The target was RNA polymerase sigma-70 factor from Sphingobacteriales.

Target sequence: MFMIQTEFDHIFRTYHAALCVYARGIVNDAHIAEDLVEDVFLNIWQRDDRKKAIVGDWRPFLYISVRNRCYSYLRQYKKTVPVEAIPLSIADEEDMEILYIEINRQVMQALEKLPEQCGKVVRMSYLENLSTSEIASRLGITESTVYNHKKRGISLLKEMLSGAVFYSIIDLLH

Starting nanobody, numbered sequentially along the chain: QVQLVESGGGLVQAGGSLRLSCAASGSISSFRLTGWYRQAPGKQRELVAAIMRRGKTGYADSVKGRFTLSRDNAKNTVYLQMNSLKPEDTAVYYCNVISSGSYWGQGTQVTVSS

All structures and binding outcomes described here were computed predictions, not measurements.

The first mutant carried R53K, in the binder's CDR2, and was predicted to be neutral. R53 had formed a salt bridge with target E34, whereas the lysine only grazed target E34 and E38. Elsewhere, the backbone of binder Y59 gained a hydrogen bond to target Q46. The salt bridge seemed dispensable in this setting, and the starting design remained the running best.

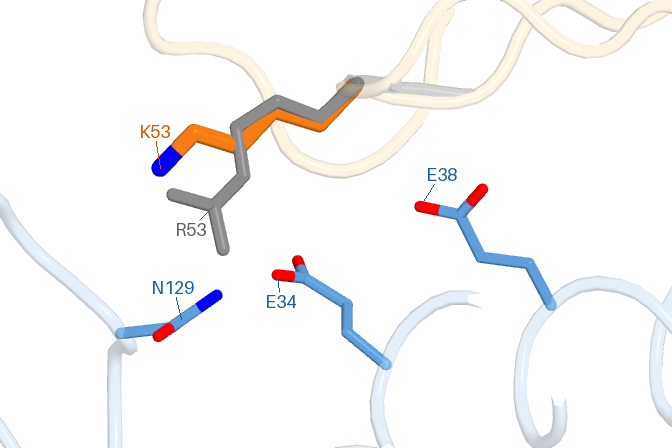
R53K near target E34, E38 and N129, with the old binder laid onto the new pose, the old side chain gray, the new one orange and target residues blue. Throughout, dashed lines are the polar contacts of just the one model drawn; some don't hold up in repeat predictions, and the text doesn't count them.

M52F in CDR2 and S100E in CDR3 together gave higher predicted affinity. M52 had rested against target F12, E38 and L42, and the phenylalanine kept those neighbors while also reaching F41. S100 had made no stable contact, and E100 only brushed target R138. A better fit of the ring to a largely hydrophobic patch was a plausible cause, though the edits were not separated. Both entered the running best.

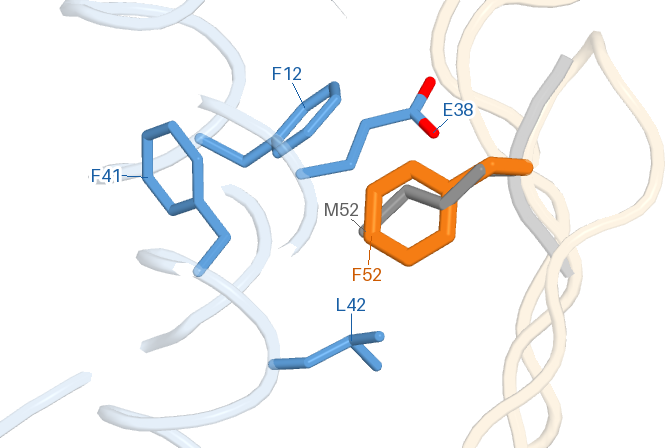
M52F among target F12, E38, F41 and L42, with the old binder laid onto the new pose.

With F52E and K56R, the next mutant ranked far lower and was discarded. It could not be placed reliably on the target, so its contacts were unknown. Binder K56 had formed salt bridges with target D35 and D39, which arginine could in principle also do. Glutamate at 52 would have brought a negative charge to the hydrophobic patch, beside target E38, making it the likelier but unproven cause.

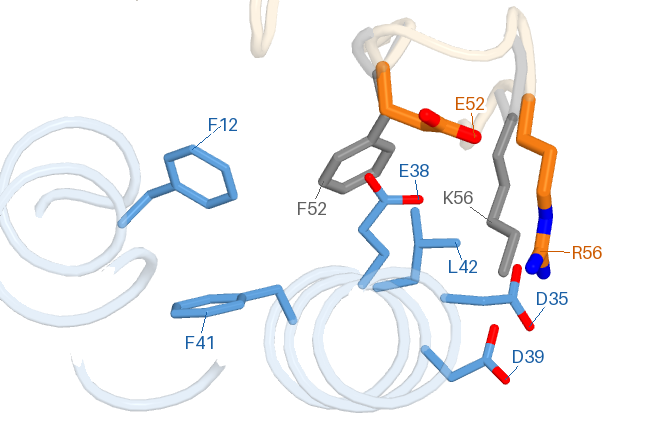
F52E and K56R laid onto the earlier design's pose, beside target F12, D35, E38, D39, F41 and L42.

The CDR1 edits S29A and F31A were jointly predicted to be beneficial. Neither position held a stable contact with the target before or after, although the backbone of binder R54 picked up a hydrogen bond to target E38. An indirect effect on loop shape was possible, but contacts at the edited sites did not explain the gain. Both alanines were carried forward.

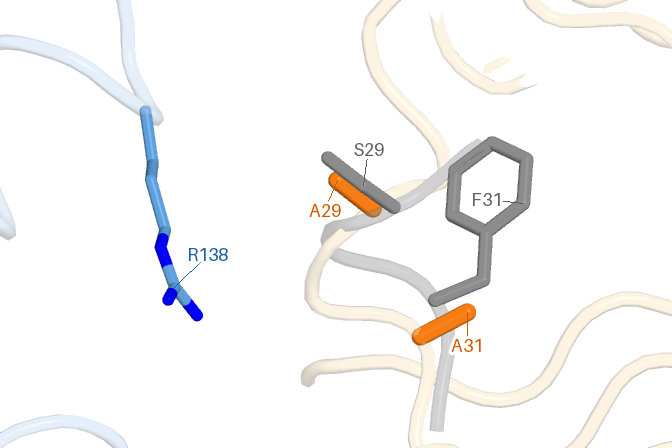
S29A and F31A, shown with target R138.

Predicted affinity was lower when R53A and R54Y were combined in CDR2. Binder R53 had formed a salt bridge with target E34 and lain against E128, while R54 had paired with target D35 and hydrogen-bonded to H31. Both had backbone hydrogen bonds to target E38. The alanine scarcely reached the target, and the tyrosine only leaned on H31 and E34. Losing these polar interactions together may have loosened the loop's hold on an acidic surface, and neither edit was kept.

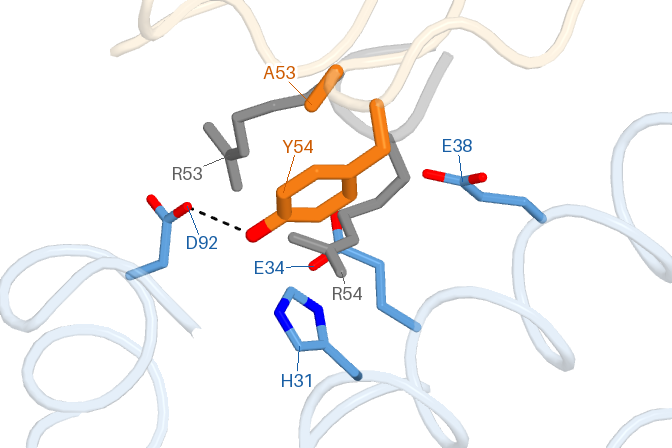
R53A and R54Y near target H31, E34 and E38, with the old binder laid onto the new pose.

On its own, L33E in CDR1 was predicted to be deleterious. The glutamate still lay against target F8 and F12, as the leucine had, but binder A50 lost target W45 and binder F52 lost target F41. The aromatic rings probably offered a carboxylate little in return for the water it had to shed. Leucine stayed.

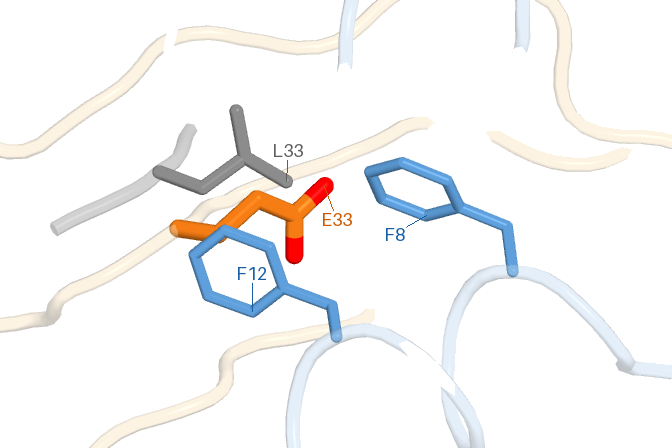
L33E beside target F8 and F12.

A mutant pairing R32K in CDR1 with G58K in CDR2 ranked far lower. K32 preserved the packing against target F12 and H16 but lacked the arginine's hydrogen bond to H16. K58 pressed against target L42, W45 and Q46, which the glycine had only skimmed. The binder's framework also lost the bonds from Y37 to target D9 and from R45 to target E7. A side chain at 58 may have nudged the partners out of alignment, but either edit could have contributed, and both were dropped.

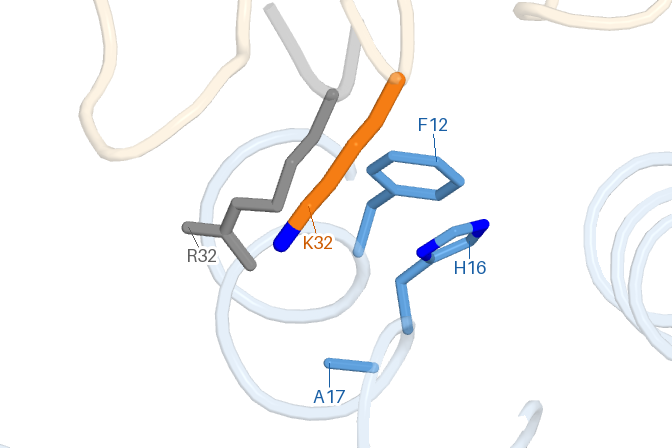
R32K beside target F12, H16 and A17.

K56R with G58Y lowered predicted affinity. R56 retained the salt bridge to target D39 but not the one to D35. The tyrosine settled against target L42, W45 and Q46, while binder L47 and A50 lost their packing against W45. The new ring thus seemed to displace existing contacts, although its effect could not be separated from that of K56R. The running best was unchanged.

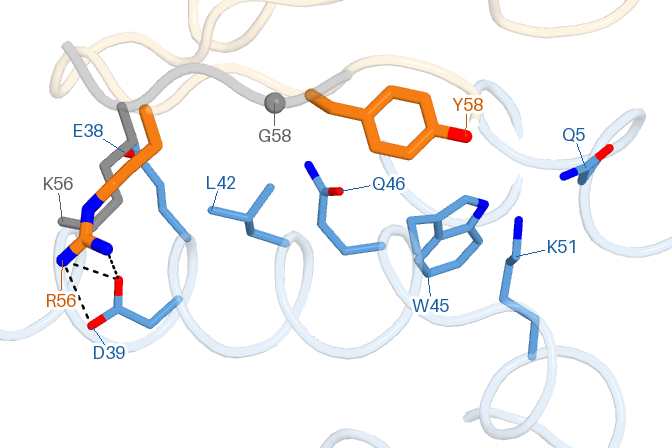
K56R and G58Y near target D39, L42, W45 and Q46.

The single edit L33S ranked lower and was not kept. Serine touched target F12 but no longer reached F8, and binder A50 and F52 again lost target W45 and F41, respectively. Since both a charged and a small polar replacement had fared worse, position 33 appeared to need leucine's nonpolar bulk.

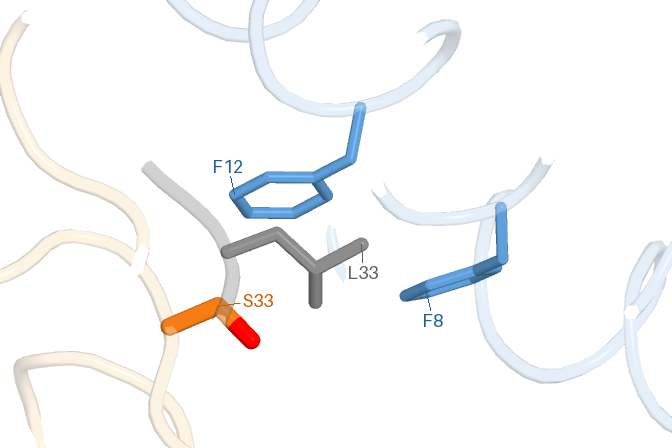
L33S beside target F8 and F12.

Together, the CDR2 edits R54I and Y59M were predicted to be neutral. Isoleucine gave up the salt bridge to target D35 and the hydrogen bond to H31, but kept the packing and the backbone hydrogen bond to target E38. M59 bonded to target Q46 through its backbone, just as the tyrosine had. Backbone bonds can survive a change of side chain, which may explain the tolerance. Neither edit was adopted.

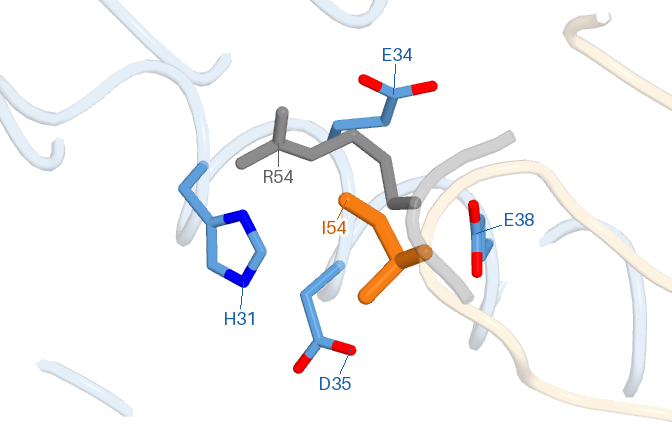
R54I beside target H31, E34, D35 and E38.

For F52W, predicted affinity was far lower. Tryptophan still met target F12, E38 and L42, but touched W45 in place of F41. Binder Y37, R45 and R54 also lost their bonds to target D9, E7 and E38, respectively. The larger ring probably could not sit where phenylalanine did without disturbing the wider interface, so F52 remained.

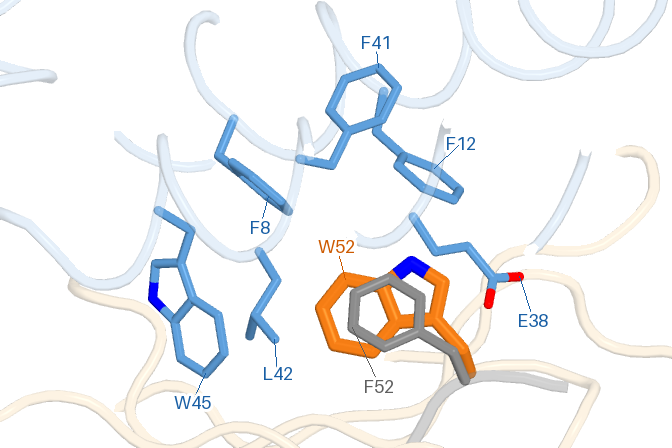
F52W among target F12, E38, F41, L42 and W45.

Combining R32D with G58K was predicted to be strongly deleterious, and the mutant was set aside. No dependable binding arrangement emerged, leaving no new contacts to inspect. A short, acidic aspartate seemed a poor substitute for an arginine that had lain along target F12 and H16. However, G58K had now appeared in two large losses, so position 32 could not be assigned the blame.

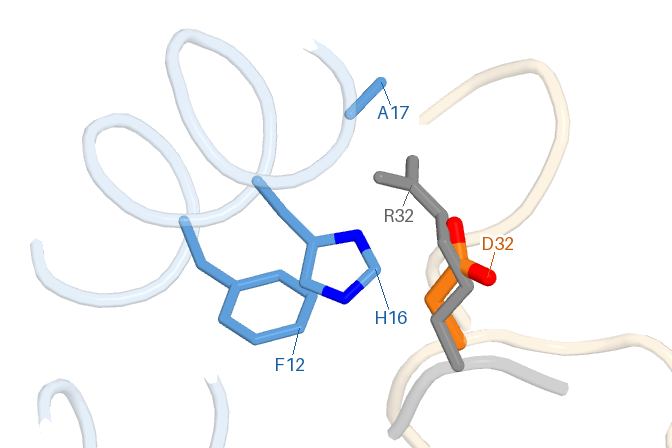
R32D, shown with target F12, H16 and A17.

G58F, accompanied by N96H in CDR3, ranked lower. The phenylalanine lay against target L42, W45 and Q46, while H96 lost the asparagine's faint contact with target D9. Bonds from binder R32, Y37 and R45 to the target disappeared as well. Once more, added bulk at 58 coincided with losses elsewhere, suggesting that there was little spare room. Both edits were left behind.

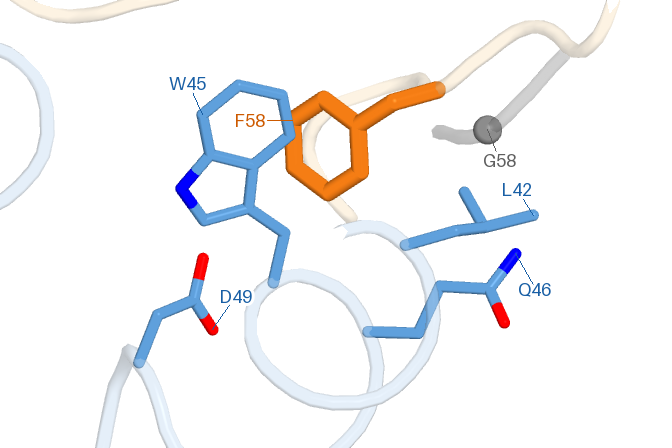
G58F near target L42, W45, Q46 and D49.

R54S alone raised predicted affinity and joined the running best. Serine gave up the arginine's contacts with target H31, E34 and D35, but kept the backbone hydrogen bond to target E38 and added one from its side chain. Binder K56 also came to rest against target L42. A short hydroxyl group anchored on E38 may have served better than a flexible arginine, which pays an entropic cost to hold a salt bridge.

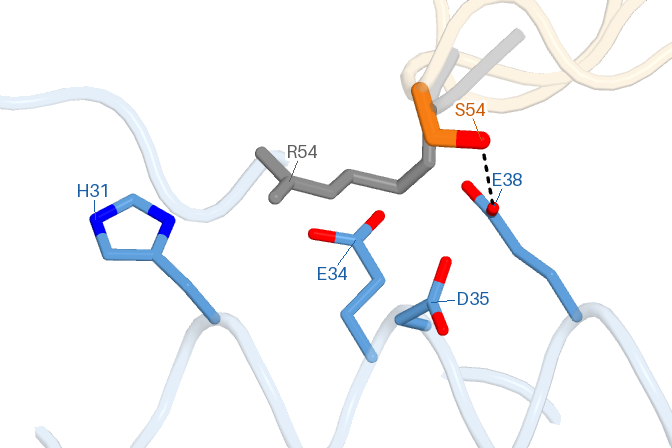
R54S beside target H31, E34, D35 and E38.

The mutant bearing F52I and the CDR3 edit S102D ranked far lower. Isoleucine held on to target E38 and L42 but lost F12 and F41. D102 added a salt bridge to target R13, which the serine had simply lain against. The binder shifted, its L33 losing target F8 and its L47 losing a backbone hydrogen bond to target W45. Lost aromatic packing plausibly outweighed the new charge pair, though neither edit was tested alone, and neither was retained.

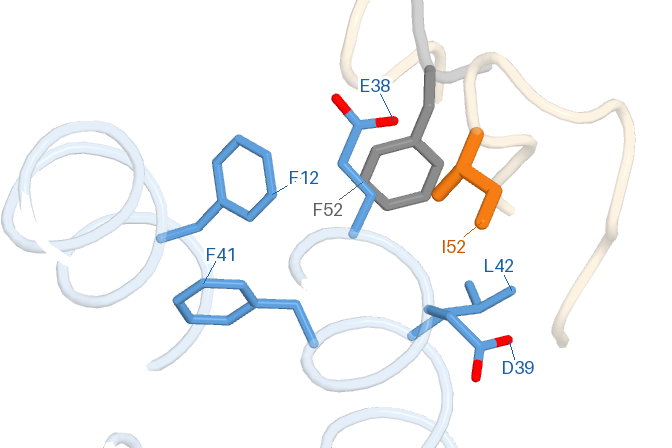
F52I among target F12, E38, F41 and L42.

T57I in CDR2 with S99T in CDR3 left predicted affinity about the same. Binder T57 had only brushed target L42, and isoleucine made no lasting contact. Position 99 did not engage the target as either residue. Little at the interface had changed, and the running best stood.

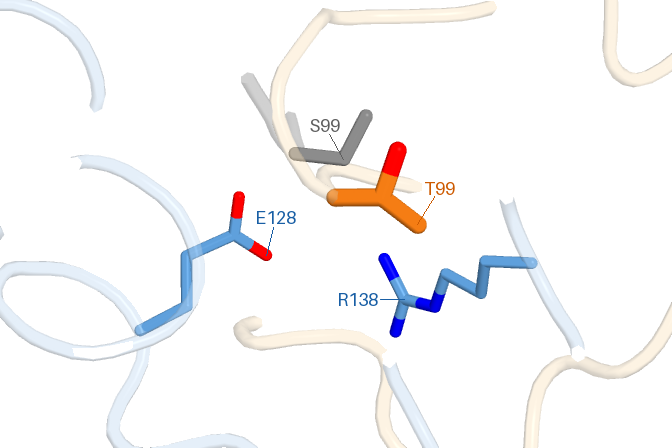
S99T, shown with target E128 and R138.

Pairing T34I in CDR1 with S99T was predicted to be neutral. Neither binder position made a stable target contact before or after, which was consistent with the lack of effect. These edits were not taken up.

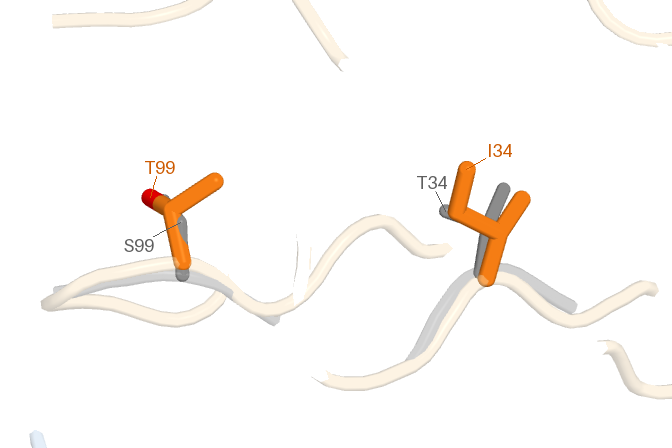
T34I and S99T, with the old binder laid onto the new pose and no target residue close enough to draw.

The best design overall carried S29A, F31A, M52F, R54S and S100E. It ranked far higher than the starting nanobody, and its interface was predicted with confidence.

Final sequence: QVQLVESGGGLVQAGGSLRLSCAASGSIASARLTGWYRQAPGKQRELVAAIFRSGKTGYADSVKGRFTLSRDNAKNTVYLQMNSLKPEDTAVYYCNVISEGSYWGQGTQVTVSS

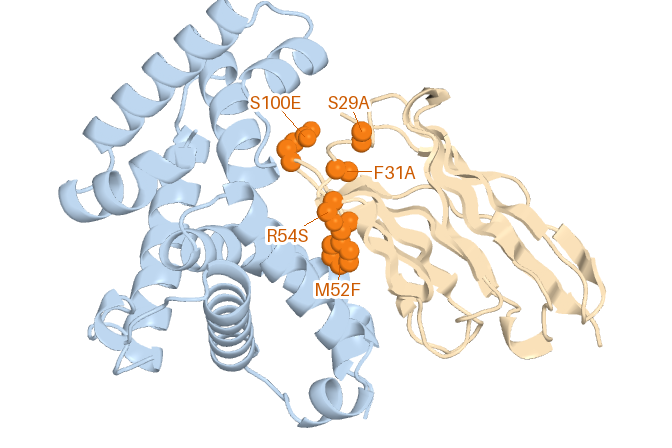
The whole final complex, with the target pale blue, the binder pale orange and side chains that differ from the start as orange spheres.

The predictions favored a binder that covered the target's hydrophobic patch of F8, F12, F41, L42 and W45 with well-fitted nonpolar side chains. That meant leucine at binder position 33 and phenylalanine at 52, supported by L47 and A50. Along the target's acidic stretch, they favored serine at binder position 54, bonded to target E38, while binder R53 paired with target E34 and binder K56 with target D35 and D39. Binder R32 lay against target F12 and H16, and binder I98, S102 and W104 covered the area around target D9 and R13, although their individual contributions were not isolated.

The predictions argued against glutamate or serine at binder position 33 and tryptophan at 52. Every mutant that replaced F52, R32, K56 or G58 ranked lower, though the evidence for the last three came only from paired edits. Keeping glycine at 58 therefore looked safest, since larger residues there gained contacts of their own while established ones were lost.